# Single replacements in a minibinder against pyridoxamine 5'-phosphate oxidase

Target sequence: MEKLNYFEAEKEVIDSISKNKLMVLATSFENRVTARTMSIINKGITIFFQTDKNFIKYQQIERNPNVALCIENIQIEGIAKIKGHPYENSFFTDTFKIKHKGSYENYSHLTDEIVIEVEPHFITFWKYNETDRKPYRDFINVRERKAYREYYLKTI

Starting binder sequence: SKLTPEEIARLREILAKLEELAKNPREDDRNQVKVDQLSDEALDIMEEALAAGDKTAKELKQEYNAIIKKIQ

The target is a pyridoxamine 5'-phosphate oxidase from Bacillota, possibly a single domain of it. Its site includes a helical stretch carrying K101, G102, S103, E105, N106 and Y107, the strand residues L22 and R36 to S39, and neighbours such as K21, F55 and K57. The 72-residue binder meets this surface mainly with its second helix, supported by the preceding loop and the third helix.

All structures and effects on binding here are computed, not measured, and each outcome reflects how a structure prediction model judges the interface. Each round makes one replacement in the reference, meaning the best design so far, which at first is the starting binder.

## Round 1: E47R

According to the model, E47R likely diminishes binding by a large margin. In the reference, E47 on the binder's second helix forms a salt bridge with target K101. With arginine there, the binder can no longer be placed reliably on the target. A reasonable inference is that reversing the charge turns attraction to the lysine into repulsion. The reference keeps E47.

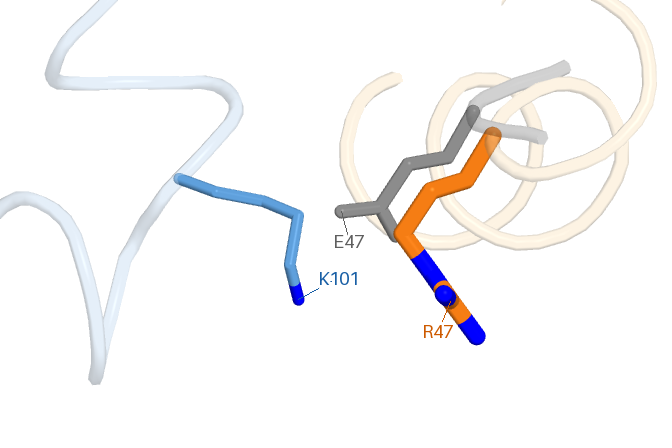
E47R beside target K101, with the old side chain in gray, the new one in orange and the target in blue. In every panel, a dashed line is a polar contact in that particular model; the text follows the consensus of the predictions, so the two can differ.

## Round 2: D40F

Carrying D40F, the design is predicted to be a far weaker binder than the reference. D40, on the binder's second helix, makes a salt bridge with target K21 and a hydrogen bond to the backbone of target G102. Phenylalanine can supply neither, and it brings a bulky ring into a polar spot. This may be why the model finds no dependable arrangement for the complex. D40 stays.

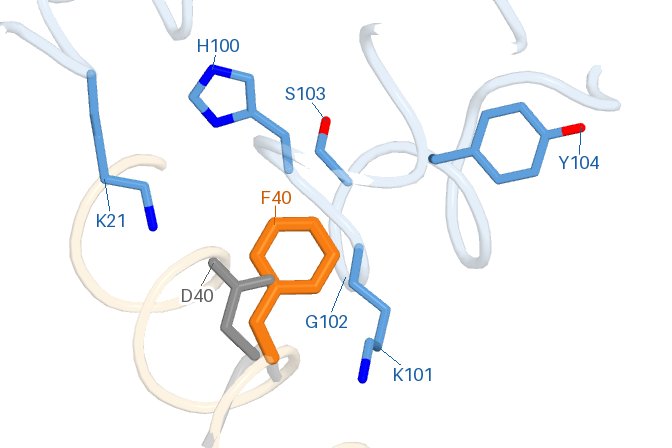
D40F, with the variant laid onto the reference pose, among target K21 and H100 to Y104.

## Round 3: Y64N

With Y64N in place, the binder is expected to bind the target about as well as before. Y64, on the binder's third helix, hydrogen bonds to target N106, whereas asparagine makes no lasting contact with the target. Elsewhere, binder V33 comes to rest against target L22. Either the tyrosine's hydrogen bond contributes little or the new packing offsets its loss. The replacement is not carried forward.

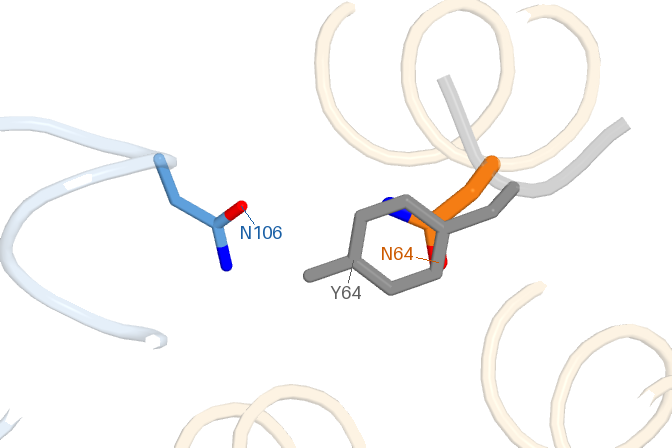
Y64N next to target N106.

## Round 4: D36F

Following D36F, the binder is predicted to bind much more weakly. D36, on the binder's second helix, hydrogen bonds to target S39 and lies against target S103. The variant has no trustworthy placement, so its contacts cannot be read. The space beside these small, polar serines probably suits a short polar side chain better than a large aromatic one. The reference is unchanged.

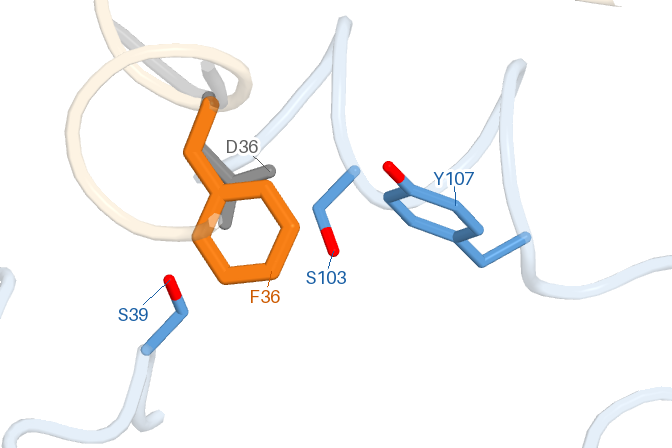
D36F with target S39, S103 and Y107.

## Round 5: D44P

Modelled binding deteriorates sharply after D44P. Binder D44, like E47, forms a salt bridge with target K101, and with proline in its place the model cannot settle on a complex. Proline removes the charge, and it also lacks the backbone amide hydrogen that a helix uses for its internal hydrogen bonds. Both the lost pairing and a distorted second helix could contribute. D44 is retained.

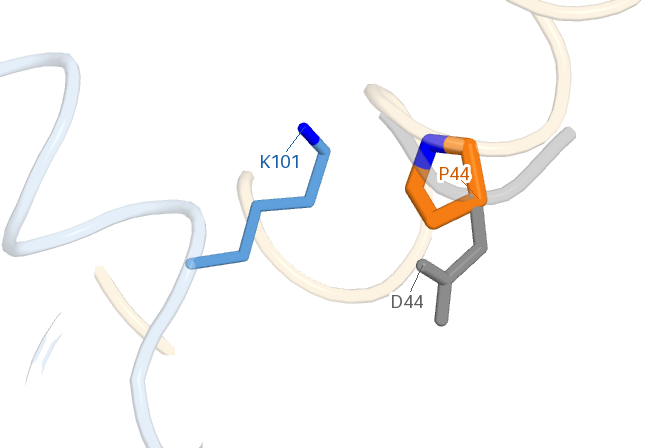
D44P beside target K101.

## Round 6: L43E

Bearing L43E, the binder is computed to bind far less strongly. L43, on the binder's second helix, nestles against target K101 and E105. Although both are charged at their tips, their hydrocarbon stems give leucine a nonpolar surface to cover. Glutamate leaves the binder's position uncertain, perhaps because it covers that surface poorly and brings a negative charge near target E105. The reference keeps leucine.

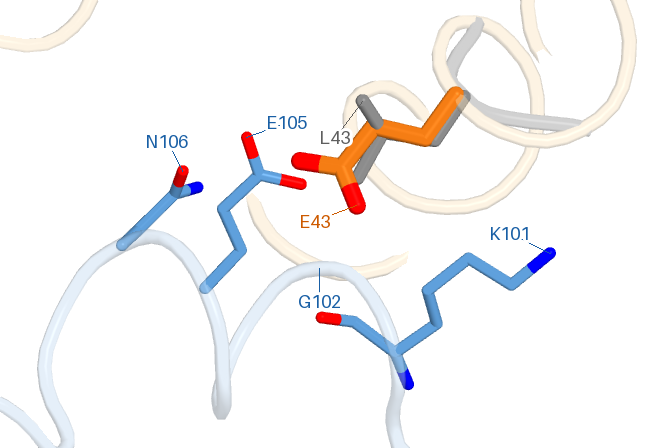
L43E, with the variant laid onto the reference pose, near target K101, G102, E105 and N106.

## Round 7: L43M

From what the model says, L43M likely has little effect on binding. Methionine keeps leucine's packing against target K101 but not against target E105. Meanwhile, binder D40 gains contact with target H100 and a hydrogen bond to the backbone of target S103. A flexible nonpolar side chain seems an adequate substitute here, but it brings no clear advantage and is not adopted.

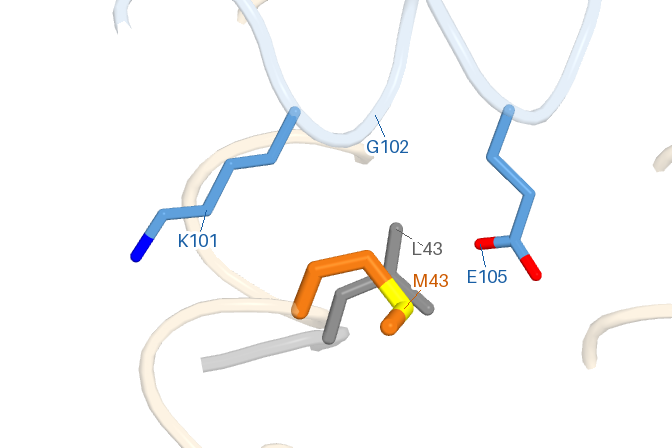
L43M with target K101, G102 and E105.

## Round 8: L43N

With L43N, the design is expected to be a much weaker binder than the reference. Where leucine lies against target K101 and E105, asparagine yields no convincing bound structure. Asparagine is neutral, so charge repulsion cannot explain every loss at this position. Read alongside glutamate and methionine, the result suggests that binder position 43 needs nonpolar bulk. L43 stays.

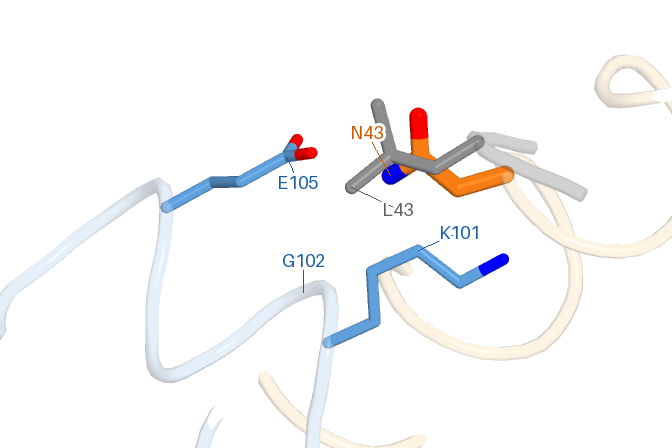
L43N near target K101, G102 and E105.

## Round 9: Q32E

With Q32E in place, the modelled binder plausibly binds the target worse. Q32, on the binder's second helix, only grazes target Y107. Glutamate sits more closely against that tyrosine, but its charge ends up near the like charge of target E113.

Other contacts shift too. Binder V33 and D40 gain packing against target L22 and H100 respectively, and binder D36 gains a hydrogen bond to the backbone of target S103. On the third helix, K61 loses its salt bridge to target E105 and Y64 its hydrogen bond to target N106. The repulsion and these losses appear to outweigh the gains, and the reference stands.

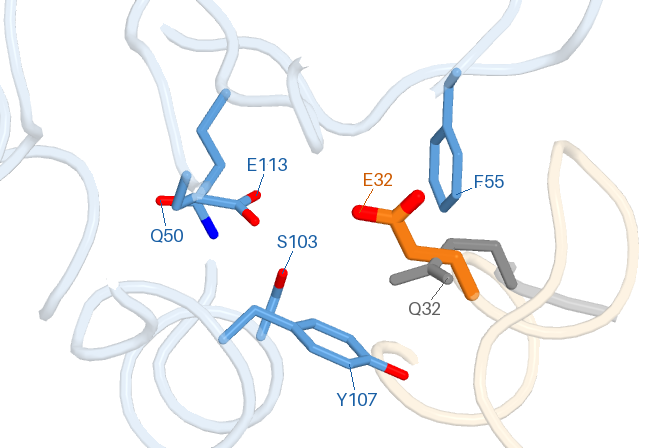
Q32E among target Q50, F55, S103, Y107 and E113.

## Round 10: Q32W

Following Q32W, predicted binding is weaker. Glutamine's light touch on target Y107 gives way to a complex that the model cannot resolve with confidence. Tryptophan can in principle stack against a tyrosine, but it may be too large for the room available here, and there are no reliable contacts to confirm this. The binder keeps Q32.

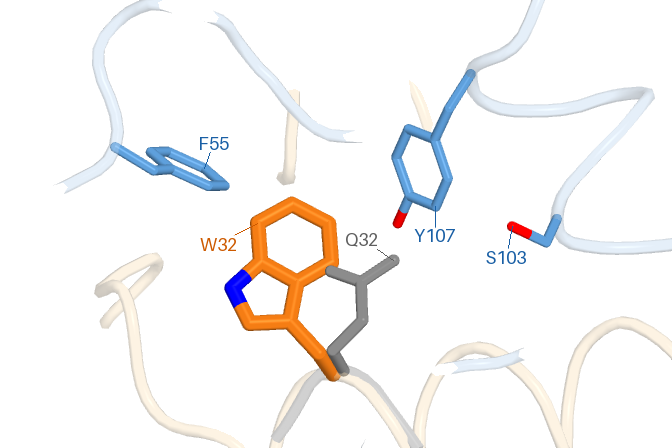
Q32W with target F55, S103 and Y107.

## Round 11: Y64F

Computed binding improves after Y64F. Removing the hydroxyl ends the hydrogen bond to target N106, and the remaining ring just brushes that residue. Elsewhere, binder Q32 gains a hydrogen bond to target Y107, while binder D36 loses its bond to target S39.

Asparagine at position 64 also gives up the bond to target N106 at no clear cost, so that bond seems dispensable. Keeping the ring without its hydroxyl may let the binder seat more favorably. The Y64F design becomes the reference.

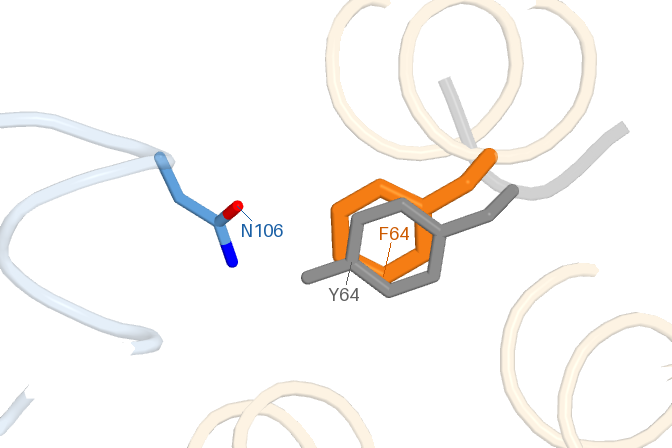
Y64F beside target N106.

## Round 12: K70R

Bearing K70R, the binder is predicted to bind less strongly. Position 70 lies near the end of the binder's third helix, where neither lysine nor arginine keeps up a contact with the target. The positive charge is preserved, and the contacts do not explain the loss. The replacement is dropped.

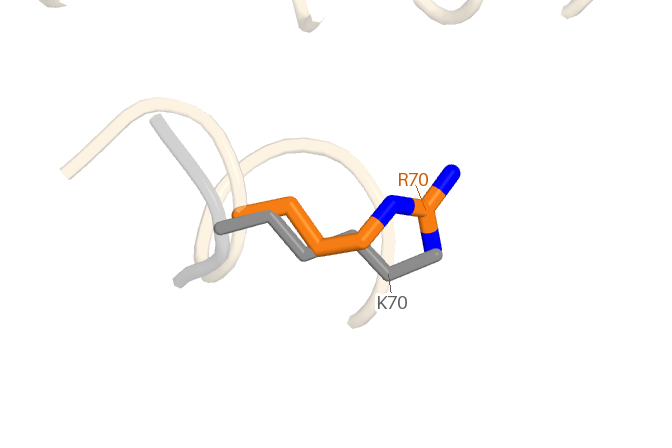
K70R, with no target residue close enough to be drawn.

## Round 13: V35Y

The model indicates that V35Y likely diminishes binding greatly. V35, on the binder's second helix, makes only glancing contact with target N106 and Y107. With tyrosine, no well-defined complex emerges. Light contact need not mean spare room, and the much larger ring may crowd the target's helix or disturb the binder's own packing. V35 is retained.

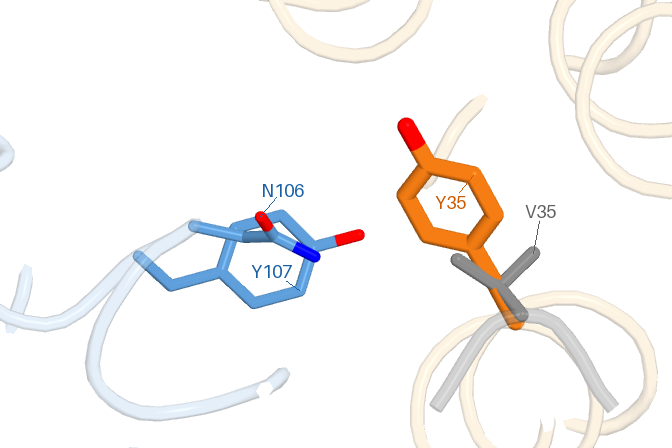
V35Y next to target N106 and Y107.

## Round 14: I68L

Carrying I68L, the design is computed to be a far weaker binder than the reference. I68, on the binder's third helix, rests against target N106, while the leucine variant cannot be positioned with any certainty. The two side chains are equal in size and both nonpolar, but they branch at different carbons. Exact shape may therefore matter here, either against the target or within the binder. I68 stays.

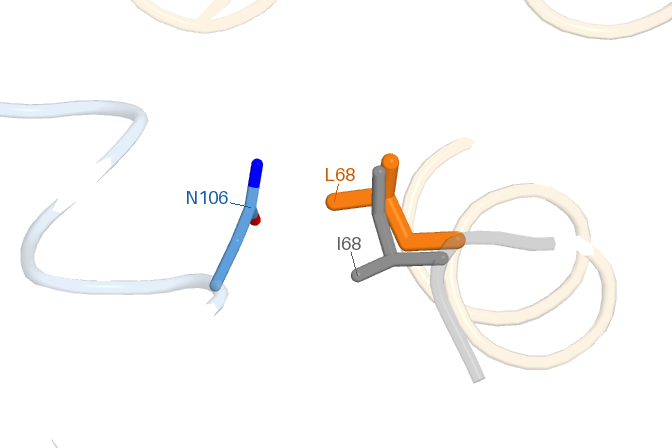
I68L beside target N106.

## Round 15: R30Q

With R30Q in place, the binder is expected to bind the target far better. R30, early in the binder's second helix, has no persistent contact with the target, whereas glutamine hydrogen bonds to T37 on a target strand. Binder Q32 also gains packing against target Y107, and the binder's terminal Q72 loses contact with target L110.

The shorter, neutral amide probably suits the threonine better than a long, charged arginine does, and it may help seat this end of the helix. R30Q is carried forward, so the reference now holds both R30Q and Y64F.

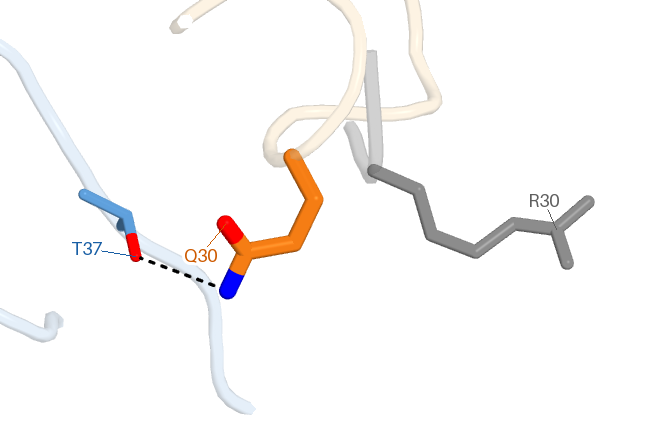
R30Q next to target T37.

## Round 16: L43I

Following L43I, the modelled binder holds the target more weakly. Isoleucine touches target K101 and E105 just as leucine does, but binder V33 loses the contact with target L22 that it has in the current reference. Branching next to the backbone may shift how the helix lies on the target. Since unbranched methionine is tolerated in an earlier round, shape seems to matter here as well as nonpolar character. The reference keeps L43.

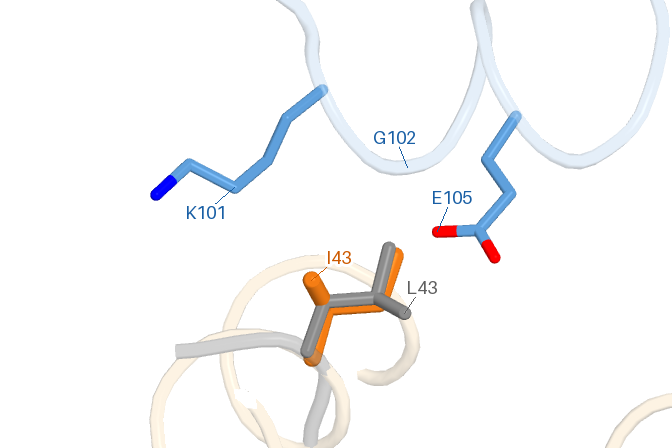
L43I with target K101, G102 and E105.

## Round 17: Q32N

Predicted binding deteriorates after Q32N. Asparagine preserves both the hydrogen bond and the packing that glutamine makes with target Y107. Binder Q72 regains contact with target L110, but binder V33 comes away from target L22. One possibility is that the shorter side chain can reach the tyrosine only by moving the helix, at the expense of neighbouring packing. Q32 is retained.

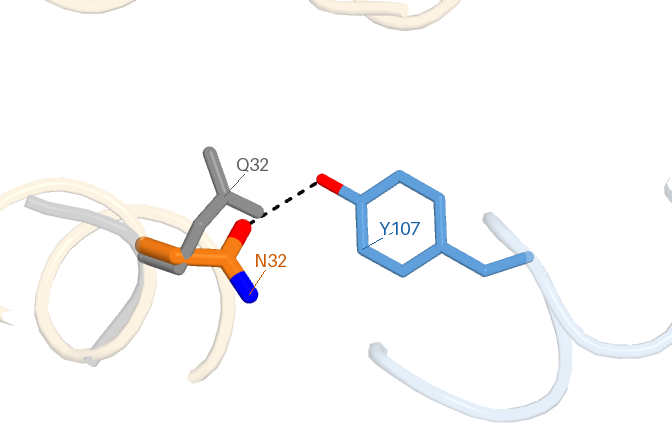
Q32N beside target Y107.

## Round 18: E47D

Bearing E47D, the binder is predicted to bind with about the same strength. Aspartate is one methylene shorter than glutamate but still forms the salt bridge with target K101. Set against the large loss with arginine, this suggests that negative charge matters more than reach at binder position 47. The reference is unchanged.

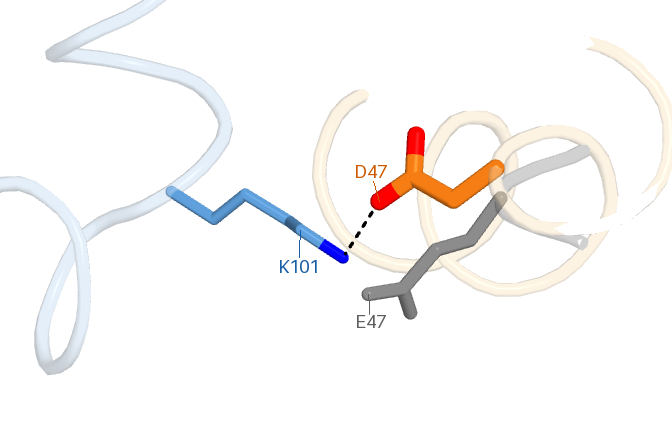
E47D next to target K101.

## Round 19: D44G

By the model's account, D44G likely diminishes binding. The salt bridge to target K101 is reduced to a faint contact. Binder Q32 and V33 also lose their packing against target Y107 and L22 respectively, although binder R26 gains a salt bridge with target D52 and binder Q72 touches target L110.

Glycine, like proline, removes the charge and is a poor helix former. The milder loss here fits glycine loosening a helix that proline would distort, though the two are tested on different references. D44 stays.

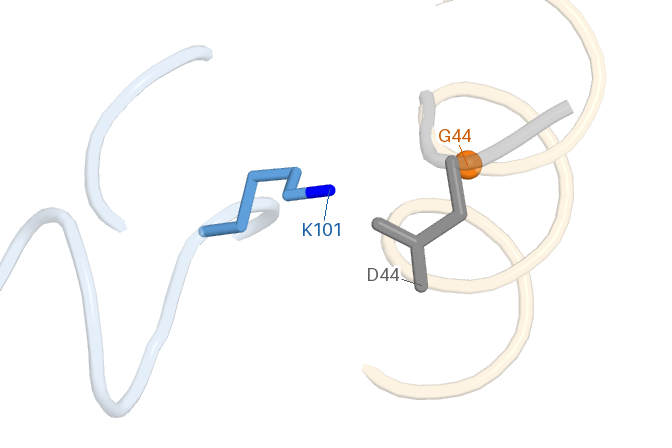
D44G beside target K101.

## The final design

The best design overall is the starting binder with R30Q and Y64F. It is predicted to bind far better than the start, and its interface is modelled with confidence.

Final binder sequence: SKLTPEEIARLREILAKLEELAKNPREDDQNQVKVDQLSDEALDIMEEALAAGDKTAKELKQEFNAIIKKIQ

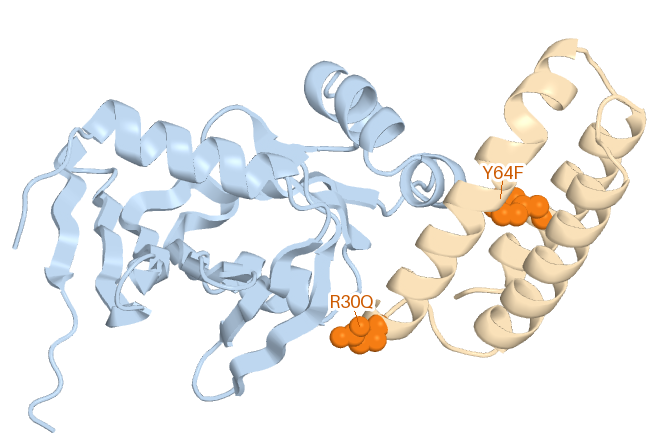
The whole final complex, with the target in pale blue, the binder in pale orange and the side chains changed by R30Q and Y64F as orange spheres.

## What this target wants from a binder

The predictions favor an acidic face on the binder's second helix, opposite the target's lysines. Binder D40 pairs with target K21, while D44 and E47 share target K101, and either acid serves at position 47. Among these charges, binder position 43 does best with leucine or methionine against target K101. Isoleucine fares worse there, and glutamate and asparagine far worse.

Toward the start of that helix, the model prefers glutamine at binder position 30, bonding to target T37, and at position 32, against target Y107. Binder V33 covers target L22 and T37, a contact lost in several variants with weaker predicted binding, and D36 fits against target S103. On the binder's third helix, F64 and I68 are favored as nonpolar partners for target N106.

Other binder residues complete the final interface, though their preferences are untested. R26 and E27 lie against target F55, and S39 hydrogen bonds to target N106. R26, D29 and K61 form salt bridges with target E113, K57 and E105 respectively.

The predictions argue against large aromatics at binder positions 32, 35, 36 and 40, against proline or glycine at 44, and against placing like charges near target K101 or E113. Conservative replacements also need checking, since I68L, Q32N and K70R all lower predicted binding.